User: I want to understand the surface of a bacterial protein that a small designed binder covers. The target is an (Fe-S)-binding protein from Bacillota, and the binder is a minibinder of 65 residues.
Target sequence: DETRAAAKTIVKAFNNSDFVVAPSGSCTYMIHHYPELFKDEPEWLESARRLEQKTYEFTQFMVQVLGVTDVGASFPHTVTYHPSCHGTRLLGVKEEPMKLLGSVKGLQLVPLPFAEDCCGFGGTFAVKMPDISGAMVTEKVDHIRETEAEVLVGLDMACLMNIAGNLRYRKEPVRVMHLAELLYEGVKHA
Starting binder: MKLKDKMALLIYKHLKKLPDDDVDASITYEKLGDDFTVVRIEVGDPKIGILFEKGDDDDDDDDDN

Modelled complex:
């Protein structure tokens, strides 16, 4: 089973890590379900539970583990935030990104209409249902344009790149960034 | 710089145990199968692993299978 083999590889890779960080909610959620995957393999179950307990989504790691909300960034631009479907619904990632964004000097956060709607990109969905996936991205981009924000920030790179591709095709000037990229750039220029 | 570099450096900067040069500190990169890259940050303790999947920074994944 390729799924089990891939999971074992990931479990082994992090045996000696004190903490594991994933930049996306989907990857974090996947790891958090490895104990269920290995419920019938006791040797792997123990390791999977240890991995689950030390794996955090990026913003959860910064805020909950490192205790950091103000990274010292300055980013004097209008920004709209696209939450991760998996992070928000499945992991409860809500307050951590907002705390990090809220501490960025000069950043003006503009609400995104229908922010929690998925971008239409996920796993095999875009391959199997390309017309529906394309319509969902188009709708998301329309909502982003309505904000007149200079920057879209989010936590799910697959979704963000799908949106960015549509924005570039339309020649829209909205810049697309992962939250870590925004924070890094803001610290570098502060 | 790519997302994996920016995230790793941001985390590294906020580890309270960061001394100046010449301490047991490292950021290393390795591929994990076809679908993942792992970035490891070690400053004595803690040992941090960051798991990036294909597509998070995909300039090095030009070969579509």
């Amino acid at each position: 089973d390729e799924t089990r083999a891939a999971a074992k590889t990931i479990v082994k890779a992090f045996n000696n890590s004190d903490f594991v960080v994933a930049p996306s909610g989907s990857c974090t959620y996947m790891i958090h379900h490895y104990p269920e995957l290995f419920k019938d393999e006791p040797e792997w179950l123990e390791s999977a539970r240890r991995l689950e307990q030390k794996t955090y989504e990026f913003t959860q790691f910064m805020v909950q583990v490192l205790g950091v909300t103000d990274v010292g960034a300055s980013f004097p631009h209008t920004v709209t935030y696209h939450p991760s479907c998996h992070g928000t619904r499945l992991l409860g990632v809500k307050e951590e990104p907002m705390k990090l964004l809220g501490s960025v000097k000069g950043l003006q956060l503009v609400p995104l209409p229908f922010a929690e709607d998925c971008c239409g990109f996920g796993g095999t969905f875009a391959v199997k249902m390309p017309d529906i996936s394309g319509a969902m991205v188009t709708e998301k981009v329309d909502h982003i344009r309505e904000t007149e924000a200079e920057v879209l920030v989010g936590l799910d790179m697959a979704c963000l790149m799908n949106i960015a591709g549509n924005l570039r095709y339309r020649k829209e000037p909205v810049r697309v960034m992962h939250l870590a990229e925004l924070l890094y750039e803001g610290v570098k220029h502060a | 710089m790519k997302l994996k570099d920016k995230m790793a450096l941001l985390i590294y900067k906020h580890l309270k145990k960061l001394p100046d040069d010449d301490v047991d500190a490292s950021i290393t990169y390795e591929k994990l199968g076809d679908d993942f890259t792992v970035v490891r940050i070690e400053v004595g303790d803690p040992k941090i692993g960051i798991l990036f999947e294909k597509g998070d920074d995909d300039d090095d994944d030009d070969d579509d299978n």
What does the binder cover?

Advisor: It covers a largely greasy surface with a few charged and polar spots. The binder's first helix lies over target residues such as Phe58, Phe61, Met62, Ala180 and Tyr184, with Glu181 as a charged neighbour. One binder strand, around residues 46 to 53, runs along the target's Asp18 to Val21 and pairs with it backbone to backbone. Two more strands reach the target's Thr9, Ile10, Ala13 and Phe14. Every structure and outcome we discuss is a computer prediction; nothing here has been measured in a laboratory.

User: Start with a mutant carrying Arg40→Asp, Lys47→Leu, Gly49→Pro and Glu53→Arg. What happens?

Advisor: In the starting design, Arg40 hydrogen-bonds to the backbone of the target's Ala13. Lys47 and Gly49 pair through their backbones with the target strand, and Glu53 lightly touches Ser26 and Cys27. With all four substitutions, the modelled interface deteriorates greatly, so the start remains the incumbent. Asp40 has no steady contact, Leu47 only grazes Phe19, and Pro49 keeps its pairing with Val21 but not with Phe19. Arg53 does gain a hydrogen bond to Ser26. The likely reason is the lost backbone pairing, since proline lacks the backbone N-H that strands use, but the four changes can't be separated.

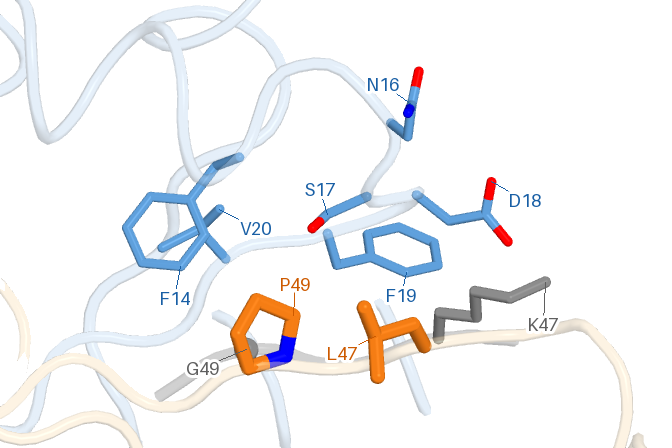
Gly49→Pro and Lys47→Leu in the binder, old side chains gray and new ones orange, with the target's Phe14, Asn16, Ser17, Asp18, Phe19 and Val20 in blue. In every panel, a dashed line is a polar contact in that particular model; the description keeps to bonds found in a majority of the models.

User: From the same start, try Leu18→Lys, Ile48→Val, Gly55→Ala and Asp58→Arg.

Advisor: Leu18 and Asp58 have no steady contact with the target. Ile48 lies against the target's Phe61, and Gly55 brushes Met157 and Met161. Here the modelled interface improves, and all four substitutions carry forward in a new incumbent. Val48 still meets Phe61, Ala55 lightly touches Met157 and Ala158, and Lys18 remains without a contact. Arg58 now rests on Met161. That added contact may contribute, though no mutant isolates it.

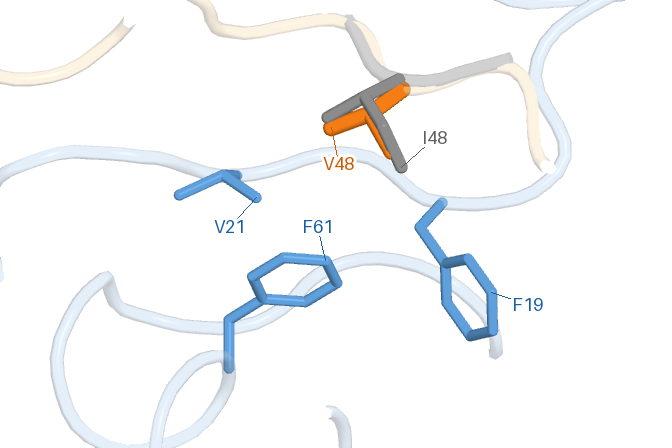
Ile48→Val in the binder, with the target's Phe19, Val21 and Phe61.

User: Next, Lys6→Met, Pro19→Leu and Pro46→Val on that incumbent. Doesn't the first give up a charge pair?

Advisor: It does: Lys6 forms a salt bridge with the target's Glu181 and also lies against Tyr184. Pro19 touches nothing steadily, and Pro46 sits on Asp18 and Phe19. Even so, the modelled interface improves, and this mutant becomes the incumbent with all three substitutions. Met6 still covers Glu181 and Tyr184, Val46 keeps Phe19 but leaves Asp18, and Lys18 picks up Leu66. Perhaps a greasy side chain suits Tyr184 well enough to make up for the lost charge pair, but the three changes came together.

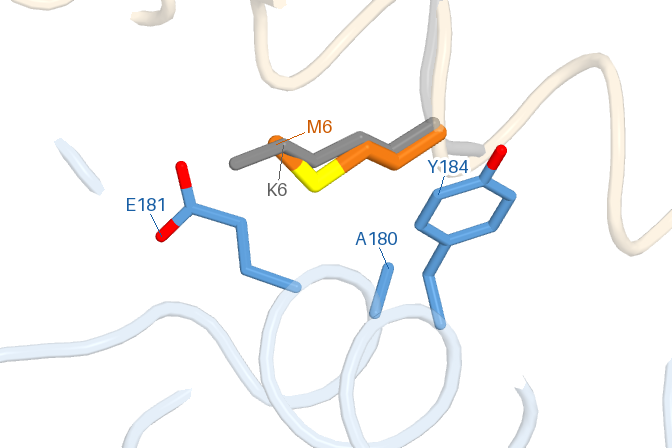
Lys6→Met in the binder, with the target's Ala180, Glu181 and Tyr184.

User: What about Leu10→Ile, Leu32→Met and Gly49→Ile?

Advisor: In the incumbent, Leu10 rests on the target's Ala180 and Tyr184, Leu32 meets Thr9, Ile10 and Ala13, and Gly49 pairs with Phe19 and Val21. The modelled interface deteriorates plainly, and the incumbent stays. Yet Ile10 touches more residues than before, adding Phe58, Met62 and Leu183, while Met32 trades Ala13 for Phe14. Ile49 keeps its backbone pairing and reaches Phe14 and Ser17, but Arg40 loses its hydrogen bond to Ala13. A bulky side chain in glycine's place may disturb the fit there; that is an inference.

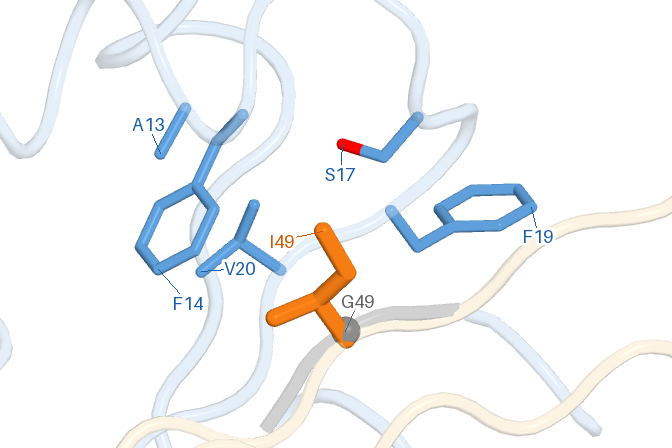
Gly49→Ile in the binder, with the target's Ala13, Phe14, Ser17, Phe19 and Val20.

User: Now Leu9→Arg, His14→Asn and Thr37→Ser.

Advisor: Leu9 lies against the target's Tyr184, His14 against Met62, Val68 and Val71, and Thr37 has no steady contact. The predicted result hardly moves, so the incumbent is kept. Arg9 holds on to Tyr184 and adds a hydrogen bond to it, while Asn14 loses only Val71. Most contacts survive, which probably explains the small effect.

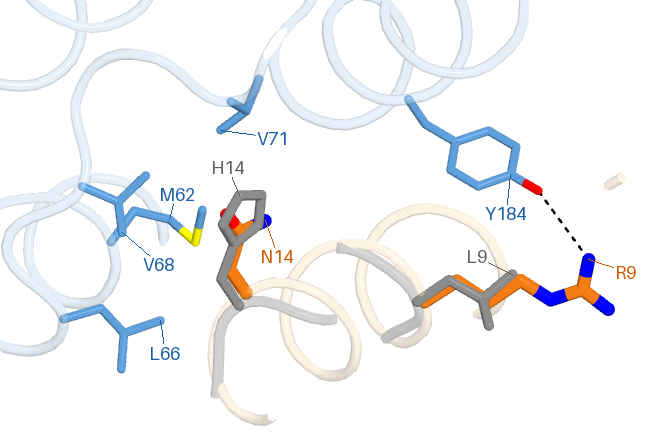
His14→Asn and Leu9→Arg in the binder, with the target's Met62, Leu66, Val68, Val71 and Tyr184.

User: And Leu3→Asp, Lys18→Ser, Phe36→Leu and Val48→Asn?

Advisor: Leu3 sits among the target's Met157, His178 and Glu181. Lys18 touches Leu66, Phe36 covers Ile10, and Val48 lies on Phe19 and Phe61. This mutant makes the modelled interface deteriorate greatly, and the incumbent stands. Asp3 keeps only a repulsive closeness to Glu181, Ser18 loses its contact, and Asn48 loses Phe61. Leu36 still covers Ile10. Negative charge beside Glu181 and a polar side chain among phenylalanines are plausible causes, but their shares are unknown.

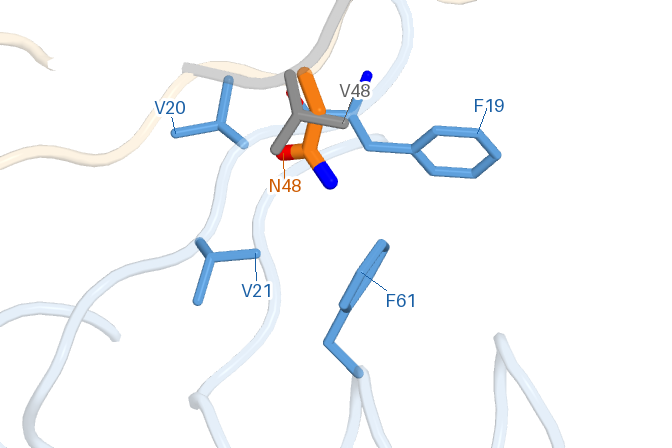
Val48→Asn in the binder, with the target's Phe19, Val20, Val21 and Phe61.

User: Try larger and smaller side chains together: Met7→Phe, Leu10→Thr, Leu32→Ile and Ile50→Phe.

Advisor: Met7 fits against the target's Pro23, Phe58 and Ala180, and Ile50 against Val21. Leu10 and Leu32 have the contacts already described. Again the modelled interface deteriorates greatly, leaving the incumbent in place. Phe7 keeps its neighbours and adds His178, and Phe50 keeps Val21. Thr10, however, swaps Ala180 and Tyr184 for Met62, and Ile32 retains only Thr9. The smaller, more polar Thr10 may cover the greasy surface less well, but any of the four could matter.

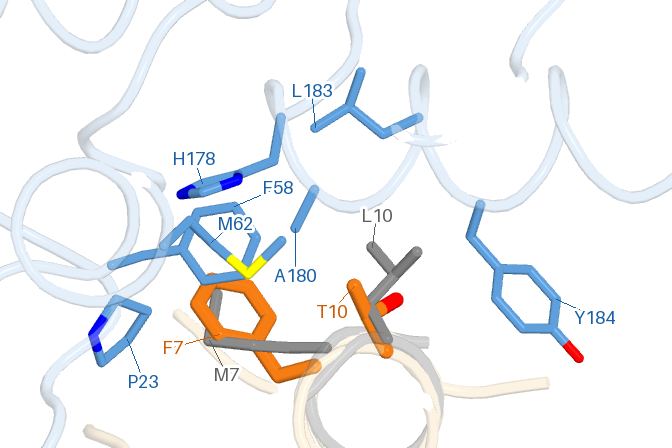
Met7→Phe and Leu10→Thr in the binder, with the target's Pro23, Phe58, Met62, His178, Ala180, Leu183 and Tyr184.

User: How does Lys13→Phe with Leu51→Val and Asp60→Glu do?

Advisor: Lys13 only skims the target's Val71 and Val187, and Asp60 only skims Arg168. Leu51 is more engaged: it fills in against Ile10, Phe14 and Cys27 and pairs with Val21. The modelled interface is essentially unchanged, and the incumbent continues. Phe13 and Glu60 make no steady contact. Val51 gives up Ile10 and Cys27, but keeps Phe14 and the pairing and gains Ala22. Valine is smaller than leucine but still greasy, which may be enough here.

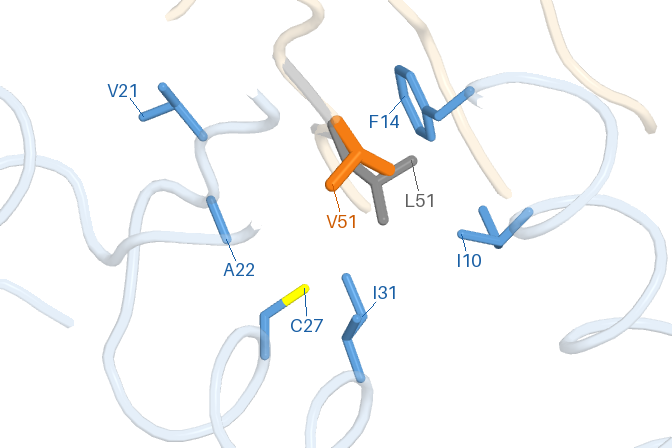
Leu51→Val in the binder, with the target's Ile10, Phe14, Val21, Ala22, Cys27 and Ile31.

User: Then Leu10→Arg, Gly49→Val, Asp56→Asn and Arg58→His.

Advisor: In the incumbent, Arg58 does a lot: it lies on the target's Met157 and Met161, hydrogen-bonds to the backbone of Val176 and forms a salt bridge with Glu181. Asp56 brushes Pro23 and Met157. With these changes the modelled interface deteriorates plainly, and the incumbent remains. His58 merely brushes Met157, and Asn56 makes only light contacts. Arg10 reaches Phe58, Met62 and Val71, while Val49 keeps its pairing and adds Phe14 and Ser17. Losing the charge pair with Glu181 is one likely cost, though not one this mutant isolates.

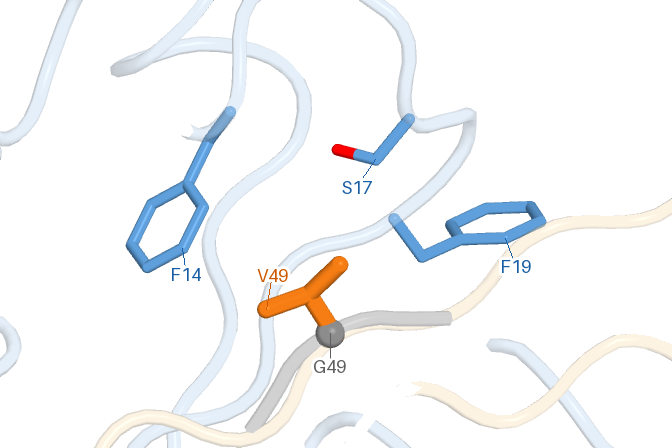
Gly49→Val in the binder, with the target's Phe14, Ser17 and Phe19.

User: What if Arg58 becomes serine, alongside Leu3→Phe and Phe36→Tyr?

Advisor: The old contacts are as before: Leu3 among the target's Met157, His178 and Glu181, Phe36 on Ile10, and Arg58 with its salt bridge. This time the modelled interface neither improves nor deteriorates noticeably, and the incumbent is retained. Phe3 keeps all its neighbours and adds Pro23, and Tyr36 still covers Ile10. Ser58 has only faint contact with Met157 and Met161. The larger Phe3 might offset what Ser58 gives up, but that is a guess.

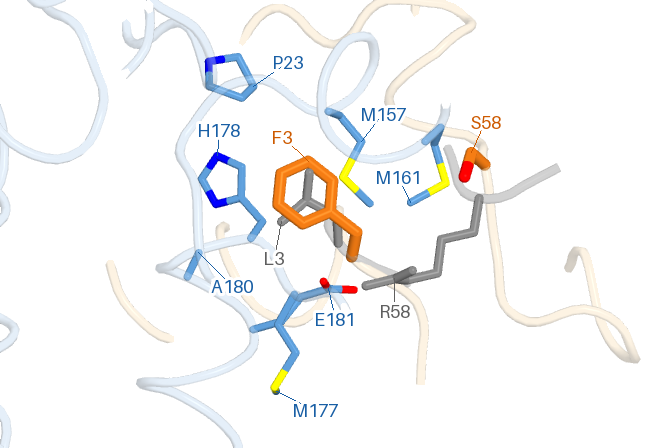
Leu3→Phe and Arg58→Ser in the binder, with the target's Pro23, Met157, Met161, Met177, His178, Ala180 and Glu181.

User: Consider Ile11→Val, Phe36→Ile and Lys47→Pro.

Advisor: Ile11 nestles against the target's Val21, Phe58 and Phe61. Phe36 covers Ile10, and Lys47 pairs with Asp18 and Phe19, with a further hydrogen bond from its backbone to Asp18. The prediction stays about level, and the incumbent is unchanged. Val11 loses only Val21, and Ile36 keeps Ile10. Pro47 loses the extra bond but retains the pairing and settles on Ser17 and Asp18. That preserved pairing probably helps the mutant hold its place.

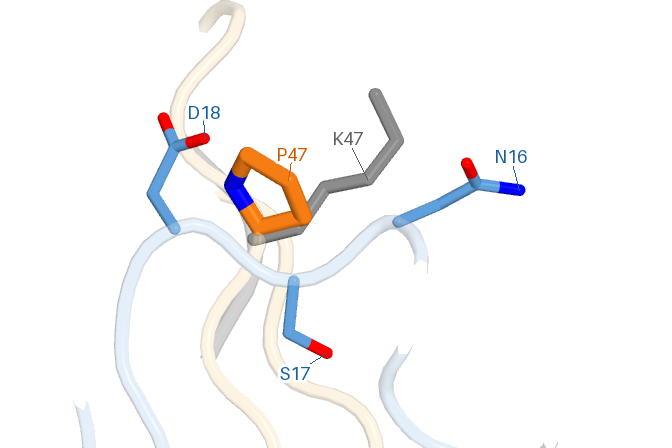
Lys47→Pro in the binder, with the target's Asn16, Ser17 and Asp18.

User: Next, His14→Asn, Phe36→Tyr, Asp45→Lys and Ala55→Gly.

Advisor: Asp45 lightly touches the target's Asp18, and Ala55 does the same with Met157 and Ala158. His14 and Phe36 have their usual partners. No real change is predicted, so the incumbent is kept. Asn14 retains Met62 and Val68, Tyr36 retains Ile10, and Gly55 keeps its light touch. Lys45 puts a positive charge near Asp18, yet no salt bridge forms in the model, which fits the flat result.

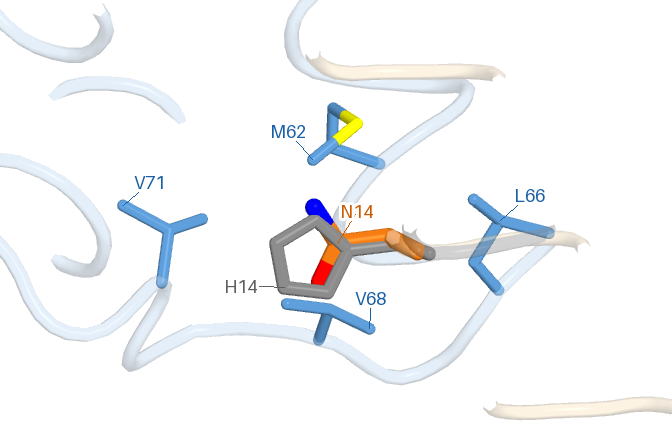
His14→Asn in the binder, with the target's Met62, Leu66, Val68 and Val71.

User: And Leu10→Gly, Leu32→Tyr and Ile50→Leu?

Advisor: Leu10 still covers the target's Ala180 and Tyr184, Leu32 covers Thr9, Ile10 and Ala13, and Ile50 covers Val21. Here too the modelled interface stays about where it was, and the incumbent is not replaced. Gly10 touches nothing steadily, Tyr32 loses Ile10, and Leu50 makes only light contact with Phe14 and Val21. Phe36 does gain Thr9. The contacts don't explain why so much can be given up at so little predicted cost.

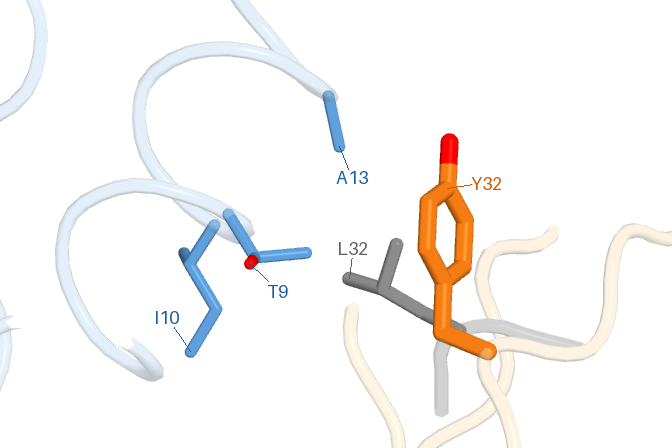
Leu32→Tyr in the binder, with the target's Thr9, Ile10 and Ala13.

User: What of Met6→Ala, Arg40→Leu, Gly49→Leu and Phe52→Gln?

Advisor: Met6 lies on the target's Glu181 and Tyr184, Arg40 bonds to Ala13's backbone, Gly49 pairs with Phe19 and Val21, and Phe52 rests on Pro23. The modelled interface deteriorates greatly, and the incumbent holds. Leu40 loses its contact and Gln52 barely reaches Pro23. Ala6 keeps its neighbours, and Leu49 keeps its pairing while pressing on Phe14 and Ser17. Leucine can't replace arginine's side-chain hydrogen bond, a probable part of the loss, but the rest can't be apportioned.

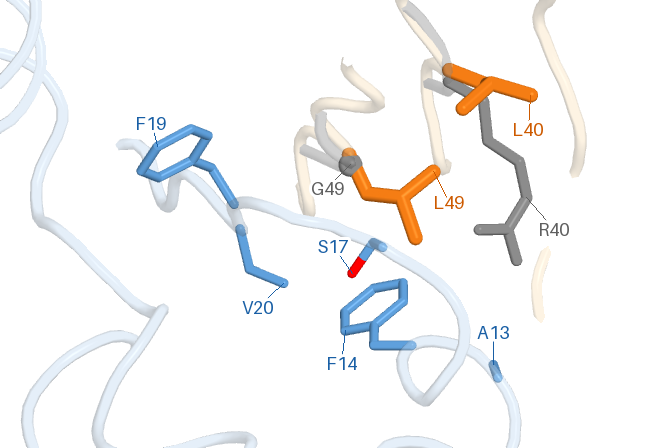
Gly49→Leu and Arg40→Leu in the binder, with the target's Ala13, Phe14, Ser17, Phe19 and Val20.

User: Try Lys13→His, Val38→Ala and Glu53→Ala.

Advisor: Lys13 has only its faint contacts, Val38 lies on the target's Phe14, and Glu53 on Cys27. The modelled interface shows no meaningful change, and the incumbent stays. His13 has no steady contact, Ala38 still meets Phe14, and Ala53 touches Cys27 only lightly. These side chains seem to carry little of the predicted binding.

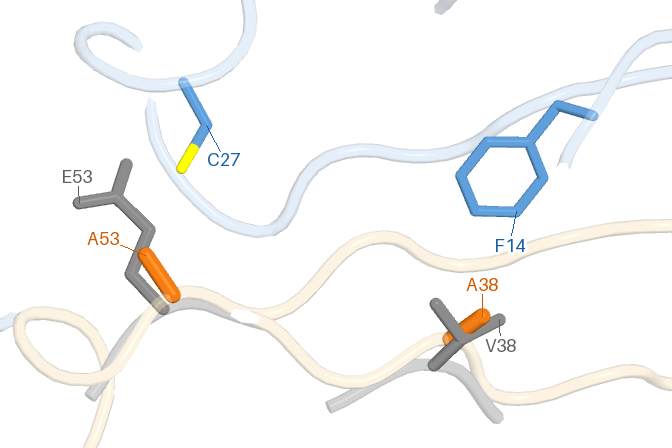
Val38→Ala and Glu53→Ala in the binder, with the target's Phe14 and Cys27.

User: So which design is the overall best?

Advisor: It is the incumbent set by the Lys6→Met, Pro19→Leu and Pro46→Val mutant, which also carries Leu18→Lys, Ile48→Val, Gly55→Ala and Asp58→Arg. Its interface is predicted to be far better than the start's.
Final binder: MKLKDMMALLIYKHLKKKLDDDVDASITYEKLGDDFTVVRIEVGDVKVGILFEKADDRDDDDDDN

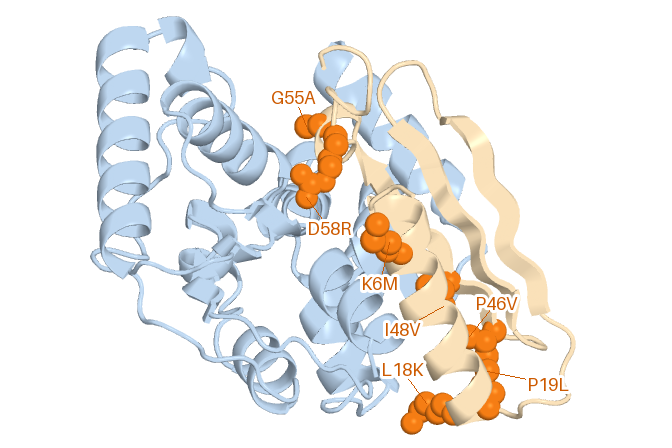
The whole final complex, target pale blue and binder pale orange, with the side chains that differ from the start shown as orange spheres.

User: What does this target want from a binder?

Advisor: The predictions favor a strand that pairs with the target's Asp18 to Val21, through binder residues 47, 49 and 51. Keep glycine at 49: proline, isoleucine, valine and leucine all appeared in mutants that deteriorated, though always with other changes. At 47, proline is tolerated in one mutant, while leucine appeared in a much worse one. Valine serves at 46 and 48, facing Phe19, with Phe61 also near 48; the one polar test at 48 did badly in company.

On the helix, greasy side chains suit positions 3, 6, 7 and 11. Phenylalanine is tolerated at 3, but avoid a negative charge there, close to Glu181. Position 10 is unsettled: isoleucine, threonine and arginine came with losses, yet glycine did not.

Arg40 is worth keeping for its bond to Ala13, although both of its replacements coincided with changes at Gly49. Arg58 offers a charge partner for Glu181, but it is not clearly essential, since serine was tolerated in one mutant. Positions 13 and 14 look free to vary, as does 36 if it stays greasy or aromatic. Spend effort first on the strand pairing and the greasy helix face, and test doubtful positions one substitution at a time.